The target is primosomal replication protein N from Betaproteobacteria.

Target sequence: MTRPPPASSQQPESAALLNRVELSGVLIERKALRFTPAGVPVTECLIGHQSEQLEAGSNRRVECEVPAIALGETAHWLQAASPGTRLQLSGFLAARSRHSRQPRLHVTKIEFVEGNQDAKVLQEEG

Starting nanobody, numbered sequentially along the chain: DVQLVESGGGLVQPGGSLRLSCAASGFTSRLAMMGWFRQAPGKEREFIGGIVVIGGITYYAVSVKGRFTISRDNSKNTLYLQMNSLRPEDTAVYYCAAKLVLDPRRFYVFDYWGQGTLVTVSS

In silico complex, binder last:
């Protein structure tokens, strides 16, 4: 990594209207690291989700793929993860662009989750 | 709970080298990052470096960059700190730390701590 680590922690996120999403999933793919004009690193990726949810009294199997984006140090963390990595993400939803109202998950926190076997992550085996 | 046990501390002359180890055990959750801190008497605890478990991204404080190297043995769940070109100002208790969540706004906040291992750099 080419950027030096921060000398001190960042200020807490300021209080705002609620926009918080938590999602468990698998990293399906990620685009190459890119940078904003201000030099902020950006990783765009696709998160696959499967679960069962109780809805209206019945269990429902849920499958979806969620476009996600990470800026700053989080972008580097997602670049280092390989496809197939299981993770739990937190973030907020925002429109993909001025030209598309479709939302993307802006990732702000990452947690690694024990799950399916991943040959590259020995820690999942204990 | 996660248990972190440091070892390898001791007395070393200026210019010398020392390798610290930190064994992590007792997992009920997957670690996201492990790191090293140090605290000299009467001073605040200082982050000296760390490693993101997935992908191996490393970080170093300016005071130790180029002299210290952090690595991790995935098969043994052991974190290492190789300290070279040691100076008297490196004298401190060195702590291993770990956390489960990567959050840039809480980068220096760690949840699990070892008991520490003393490193003394003196003639």
């Amino acid at each position: 990594m080419t950027r030096p680590p921060p000398a001190s922690s960042q200020q807490p996120e300021s209080a705002a209207l609620l926009n918080r999403v938590e999602l468990s999933g698998v990293l399906i793919e990620r685009k190459a690291l890119r940078f904003t004009p201000a030099g902020v690193p950006v990783t765009e990726c696709l998160i696959g989700h499967q679960s069962e949810q109780l809805e209206a009294g019945s269990n429902r199997r849920v499958e979806c793929e969620v476009p996600a984006i990470a800026l700053g140090e989080t972008a580097h963390w997602l670049q280092a993860a390989s496809p197939g990595t299981r993770l739990q993400l937190s973030g907020f939803l925002a429109a993909r662009s001025r030209h598309s109202r479709q939302p993307r998950l802006h990732v702000t926190k990452i947690e690694f989750v024990e799950g399916n076997q991943d040959a590259k992550v020995l820690q999942e085996e204990g | 709970d996660v248990q972190l046990v440091e070892s390898g501390g001791g007395l070393v002359q200026p210019g010398g080298s020392l390798r610290l180890s930190c064994a992590a055990s007792g997992f009920t959750s997957r670690l996201a990052m492990m790191g090293w801190f140090r605290q000299a008497p009467g001073k605040e605890r200082e982050f000296i470096g760390g490693i993101v478990v997935i992908g191996g991204i490393t970080y170093y404080a300016v005071s130790v960059k180029g002299r210290f190297t952090i690595s991790r043995d995935n098969s043994k769940n052991t974190l290492y700190l190789q300290m070279n070109s040691l100076r008297p100002e490196d004298t401190a208790v060195y702590y291993c730390a770990a956390k489960l969540v990567l959050d840039p706004r809480r980068f220096y906040v760690f949840d699990y701590w070892g008991q520490g291992t003393l490193v003394t750099v003196s003639s």

All structures here are computed rather than measured, so every effect on binding is a prediction.

## Trial 1: V101R and D103Y

Following V101R and D103Y, the target is predicted to be bound far worse than by the starting nanobody, which remains the working design. In the binder's CDR3, Val101 lies against target Lys109 and Glu111, and Asp103 touches the same lysine. The variant cannot be placed reliably on the target. Adding a positive charge and removing a negative one beside a lysine may be unfavorable, as may the extra bulk, but the two mutations cannot be judged separately.

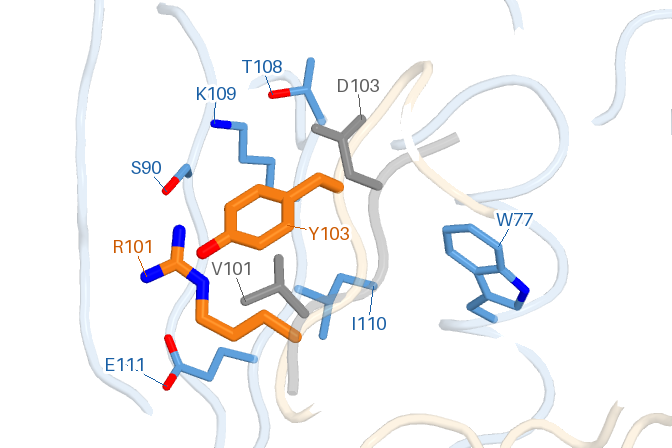
V101R and D103Y near target Lys109 and Glu111, with old side chains in gray, new ones in orange and target residues in blue. The close-ups each come from a single predicted structure, whose polar contacts are dashed; the discussion ignores those that don't recur across predictions.

## Trial 2: F27T

F27T yields a binder expected to grip the target far less firmly than the working design. Phe27, in the binder's CDR1, has no lasting contact with the target, yet the variant has no well-defined binding position. The contacts do not explain this, although the ring might support the shape of its own loop.

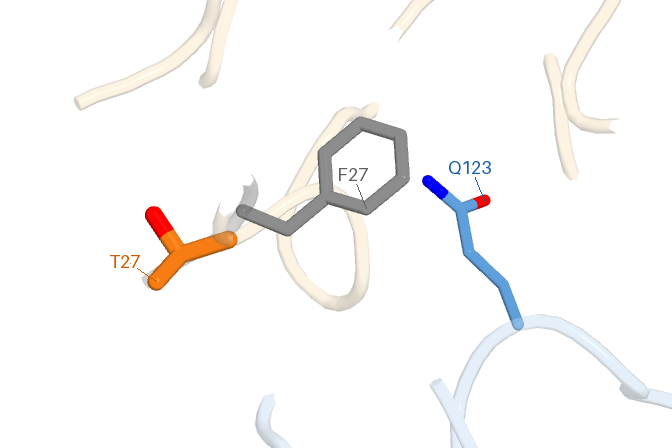
F27T overlaid on the earlier pose, with target Gln123.

## Trial 3: L102N

In the presence of L102N, modeled binding appears greatly diminished. Binder Leu102 rests against target Trp77 and Phe112, while its backbone hydrogen-bonds to that of Ile110 in a target strand. With asparagine, no convincing complex emerges. Asparagine could in principle make the same backbone bond, so the likelier problem is a polar amide where the aromatic rings favor a hydrocarbon side chain.

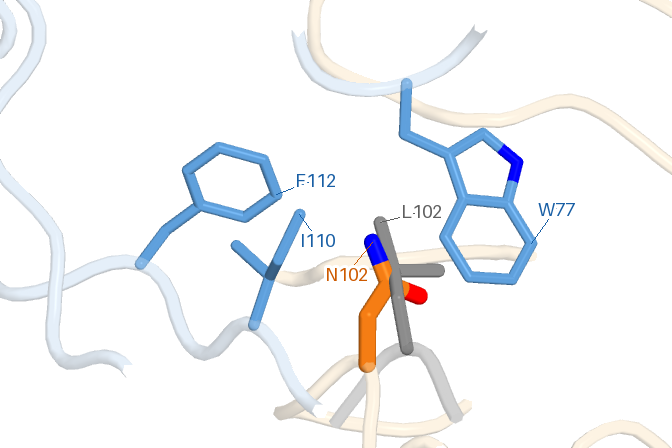
L102N overlaid on the earlier pose, with target Trp77, Ile110 and Phe112.

## Trial 4: Y108S

After Y108S, the target is predicted to be held far more weakly than by the working design. Tyr108, in CDR3, touches Pro6 and Ser8 of the target's N-terminal loop and hydrogen-bonds to the backbone of that proline. The variant's placement is uncertain. Serine keeps a hydroxyl group, but probably lacks both the reach for this bond and the broad face that tyrosine offers a proline ring.

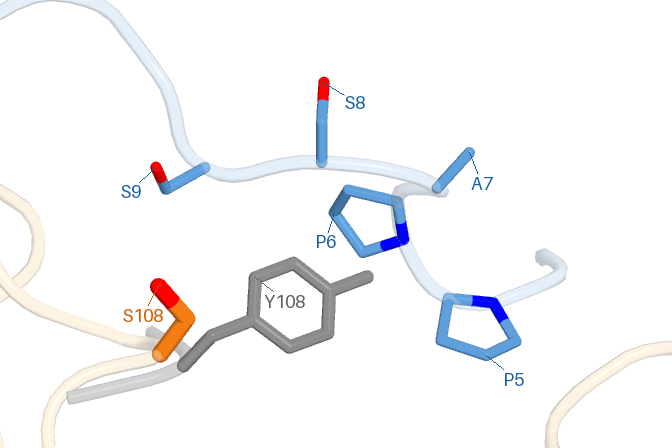
Y108S overlaid on the earlier pose, with target Pro5, Pro6 and Ser8.

## Trial 5: R30H and Y108V

R30H with Y108V gives a binder whose computed grip is much looser than that of the working design. Arg30 of CDR1 lies against target Phe112, and binder Tyr108 holds the target's N-terminal loop. Neither replacement can be assigned dependable contacts. The result fits a need for the tyrosine that a small hydrophobic residue does not meet, though the histidine may contribute.

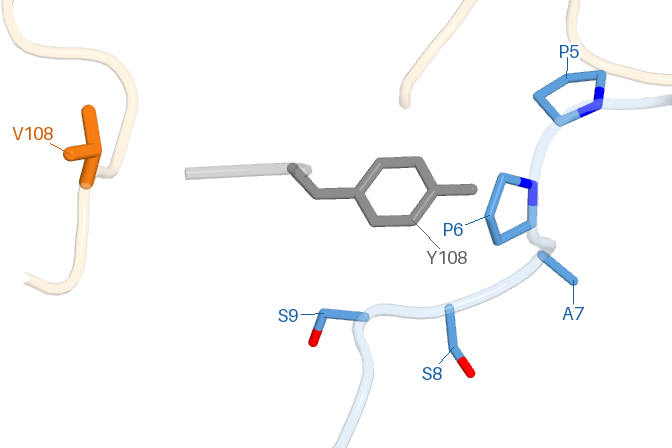
Y108V overlaid on the earlier pose, with target Pro5, Pro6 and Ser8.

## Trial 6: I54K

With I54K present, predicted binding is sharply reduced. Ile54, in CDR2, covers a nonpolar patch formed by target Ala81 and Phe112, and the lysine variant finds no clear seat on the target. Burying a charge against these residues would probably cost hydration without supplying a partner in return.

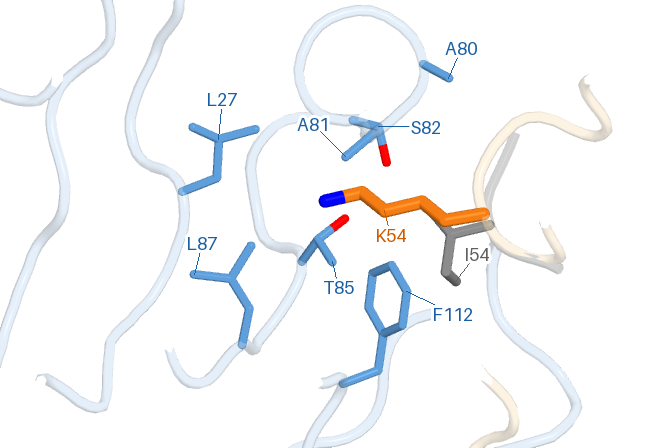
I54K overlaid on the earlier pose, with target Ala80, Ala81 and Phe112.

## Trial 7: I57V

Following I57V, the target is expected to be bound far worse than by the working design. Ile57 of CDR2 touches target Met1 and the helical residues His76, Trp77 and Ala80. Valine is only one carbon smaller, yet its complex cannot be modeled with confidence. Since both side chains are nonpolar and branched, reach seems to matter here.

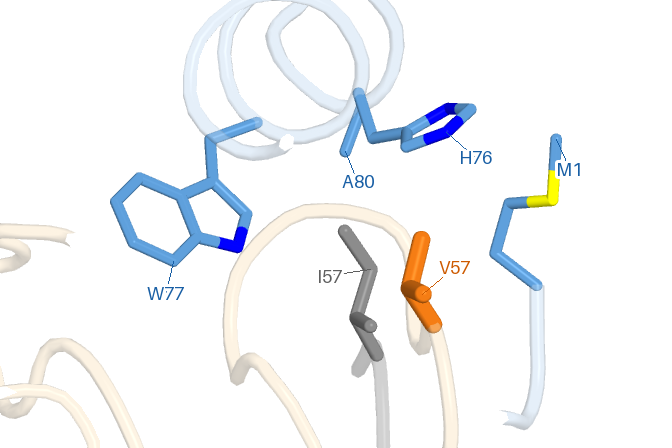
I57V with target Met1, His76, Trp77 and Ala80.

## Trial 8: I54T

I54T yields a binder predicted to hold the target much less firmly than the working design. Threonine keeps the branching of isoleucine but would offer target Ala81 and Phe112 a smaller, more polar surface, and no reliable arrangement is found. Taken with the lysine result, this suggests that the patch favors a substantial nonpolar side chain.

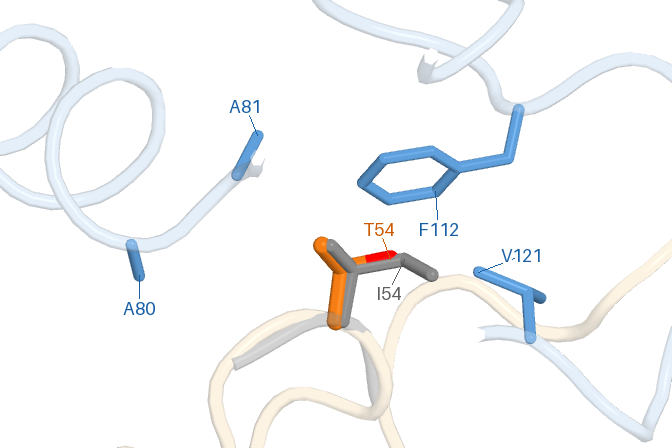
I54T overlaid on the earlier pose, with target Ala80, Ala81 and Phe112.

## Trial 9: I54K and I57V

In the presence of I54K and I57V, computed binding appears severely weakened. The pair alters the CDR2 isoleucines that together span the target from His76 and Trp77 across to Ala81 and Phe112, and leaves the binding position unresolved. Each mutation is damaging alone, and neither shows any sign of compensating for the other.

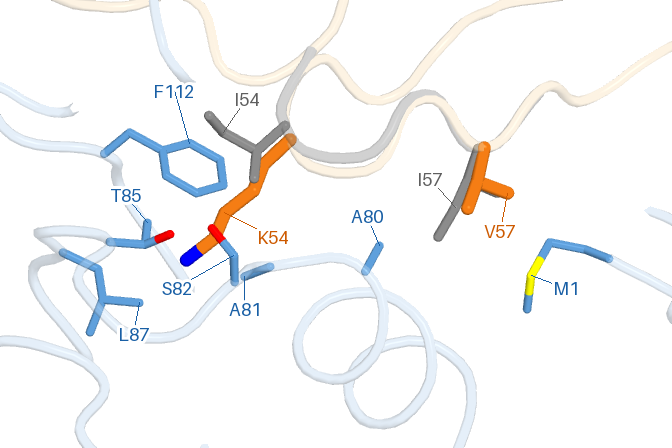
I54K and I57V overlaid on the earlier pose, with target Met1, Ala80, Ala81 and Phe112.

## Trial 10: I57V and Y108G

After I57V and Y108G, the target is predicted to be bound far worse than by the working design. Valine shortens the side chain facing the target helix, while glycine removes the ring beside target Pro6 and may loosen CDR3. No trustworthy complex results. Because I57V alone causes a large loss, the share due to glycine is unknown.

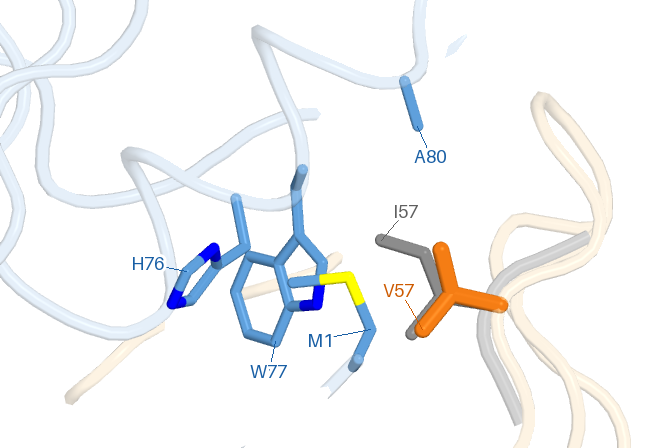
I57V overlaid on the earlier pose, with target Met1, His76, Trp77 and Ala80.

## Trial 11: P104A

P104A yields a binder expected to grip the target far more firmly, and it becomes the working design. Pro104 of CDR3 sits against target Trp77, and alanine keeps that contact, so a change of partners does not account for the gain. Proline restricts the backbone and has no amide hydrogen. Alanine may let the loop settle more comfortably while still presenting a small nonpolar group to the tryptophan.

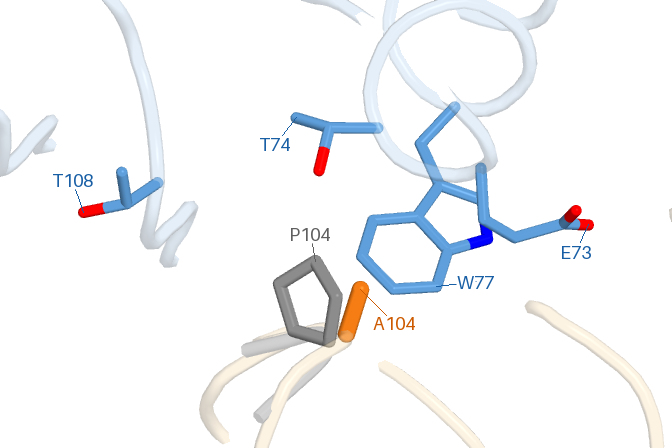
P104A with target Glu73, Thr74, Trp77 and Thr108.

## Trial 12: V101M

With V101M added, predicted binding appears diminished, and valine is retained. Binder Val101 touches both Lys109 and Glu111 on the target strand, whereas methionine keeps only the lysine. Elsewhere, binder Arg30 loses its contact with target Glu114. A compact, branched side chain seems to fit this strand better than a long, flexible one.

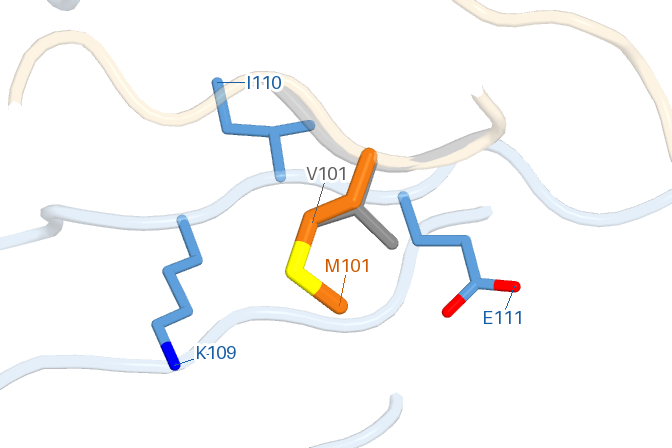
V101M with target Lys109, Ile110 and Glu111, the earlier binder overlaid on the new pose.

## Trial 13: V52L and Y59L

Following V52L and Y59L, the target is expected to be bound much more weakly than by the working design. In CDR2, Val52 only grazes target Trp77, while Tyr59 lies against target Glu73 and hydrogen-bonds to both of those target residues. The variant cannot be positioned with confidence. A leucine side chain cannot form the tyrosine's hydrogen bonds, which is a plausible cause, but a poor fit at binder position 52 is also possible.

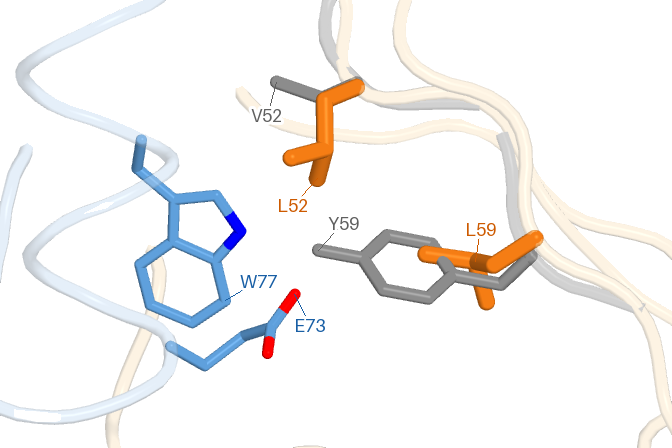
V52L and Y59L overlaid on the earlier pose, with target Glu73 and Trp77.

## Trial 14: V52I and R105A

V52I with R105A produces a firmer predicted grip, and both mutations join P104A in the working design. Binder Ile52 rests against target Trp77, which valine only brushed. Binder Arg105 forms a salt bridge with target Glu13 in the starting model, but in the P104A design it lies near the like charge of target Lys109. Alanine in its place makes no persistent contact.

Fuller packing and relief of repulsion could each help, and neither is tested alone. The gain comes even though binder Ile57 loses contact with target Trp77 and Ala80.

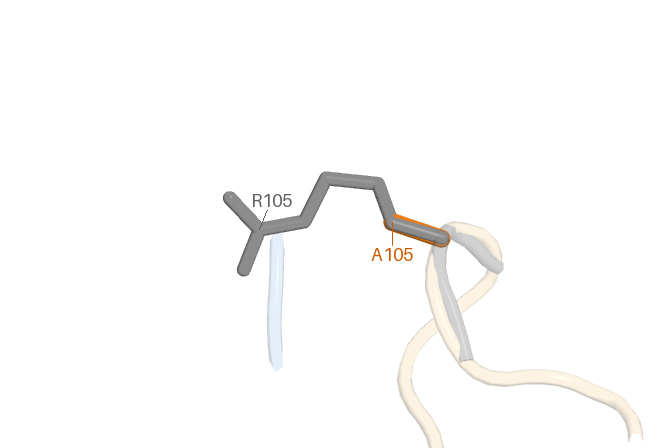
R105A, with the earlier binder overlaid on the new pose and no target residue near enough to draw.

## Trial 15: I54K

When I54K is made in the updated working design, modeled binding appears greatly diminished. The lysine touches target Ala80 instead of Ala81 and Phe112, and the binder shifts. Binder Tyr59 loses its packing against target Pro4, as does binder Tyr108 against target Pro6. A charge that suits the nonpolar patch poorly may thus disturb other parts of the interface.

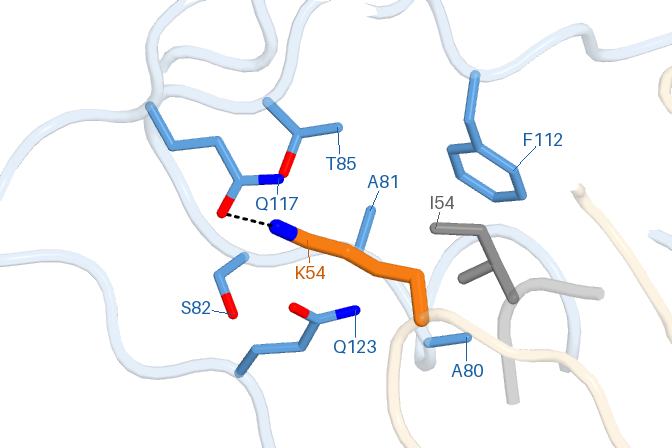
I54K with target Ala80, Ala81, Ser82 and Phe112.

## Trial 16: I57V and Y108S

After I57V and Y108S, the target is predicted to be bound far worse than by the working design. Before the change, binder Ile57 touches target Arg3 and His76, and binder Tyr108 lies along target Pro5 and Pro6, hydrogen-bonding to the backbone of the latter. Neither smaller residue keeps a stable contact, and the binder moves. Both mutations probably weaken its hold on the target's N-terminal loop.

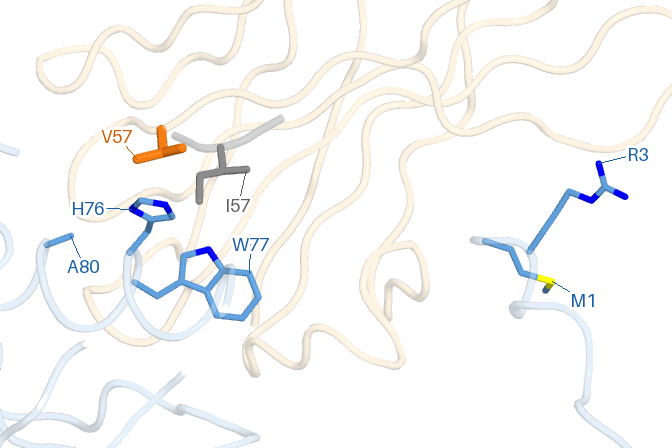
I57V with target Arg3, His76, Trp77 and Ala80.

## Trial 17: Y108S

Y108S alone yields a binder expected to grip less firmly than the working design. Serine gives up the packing against target Pro5 and Pro6 along with the hydrogen bond, and the binder again changes position. The loss is plain but smaller than in the preceding trial, which suggests that binder Ile57 still matters despite its altered contacts.

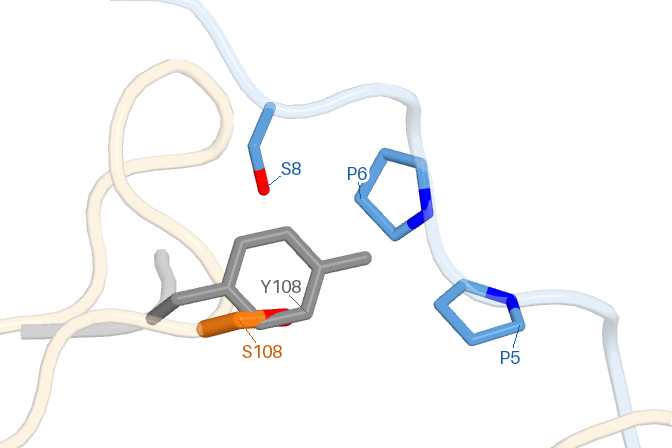
Y108S with target Pro5, Pro6 and Ser8.

## Trial 18: L102F and Y108E

In the presence of L102F and Y108E, computed binding appears far weaker, and no dependable complex is found. Phenylalanine may crowd target Trp77 and Phe112, against which the leucine fits, while glutamate puts a charge in place of the ring beside target Pro5 and Pro6. Losing the tyrosine is already costly, so this trial does not establish whether phenylalanine alone would be tolerated.

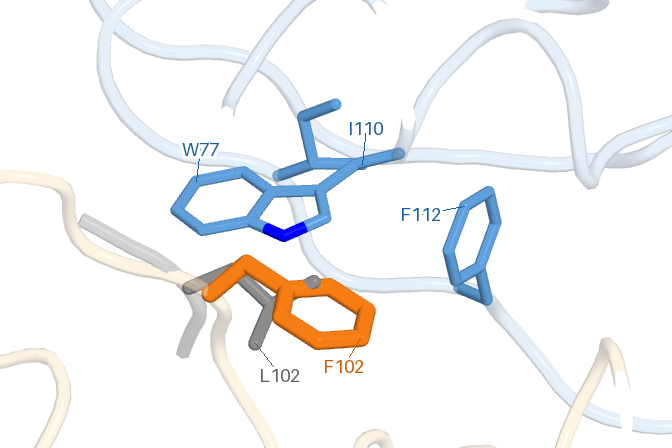
L102F with target Trp77, Ile110 and Phe112.

## The resulting design

The best design carries V52I, P104A and R105A. It is predicted to bind far better than the starting nanobody, and its interface is modeled with confidence.

Final sequence: DVQLVESGGGLVQPGGSLRLSCAASGFTSRLAMMGWFRQAPGKEREFIGGIIVIGGITYYAVSVKGRFTISRDNSKNTLYLQMNSLRPEDTAVYYCAAKLVLDAARFYVFDYWGQGTLVTVSS

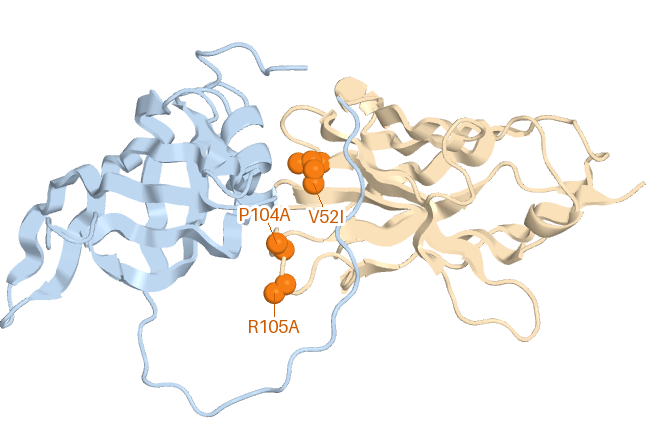
The whole final complex, with the target in pale blue, the binder in pale orange and the side chains changed by V52I, P104A and R105A as orange spheres.

The predictions favor a binder that covers target Trp77 and Phe112 with closely fitted nonpolar side chains. Binder Ile52, Ala104 and Phe107 gather around the tryptophan, Ile54 meets the phenylalanine, and Leu102 bridges the two while its backbone pairs with target Ile110. Alanine is strongly preferred to proline at binder position 104, and valine to methionine at 101. Isoleucine at 52 and an uncharged alanine at 105 are supported as a pair.

The models also favor a hold on the target's N-terminal loop. The binder's Ile57 reaches target Arg3, its Thr58 hydrogen-bonds to the start of the target chain, and its Tyr59 and Tyr108 lie against the target's prolines. Tyrosine appears to suit both positions because it combines a flat ring with hydrogen bonding, to target Glu73 and Trp77 from position 59 and to the target Pro6 backbone from position 108.

The changes to avoid in the binder, on these predictions, are polar or charged residues at 54 and 102, shorter side chains at 57 and 108, and probably added positive charge near target Lys109. Binder Phe27 is also best kept, even though it makes no lasting contact with the target.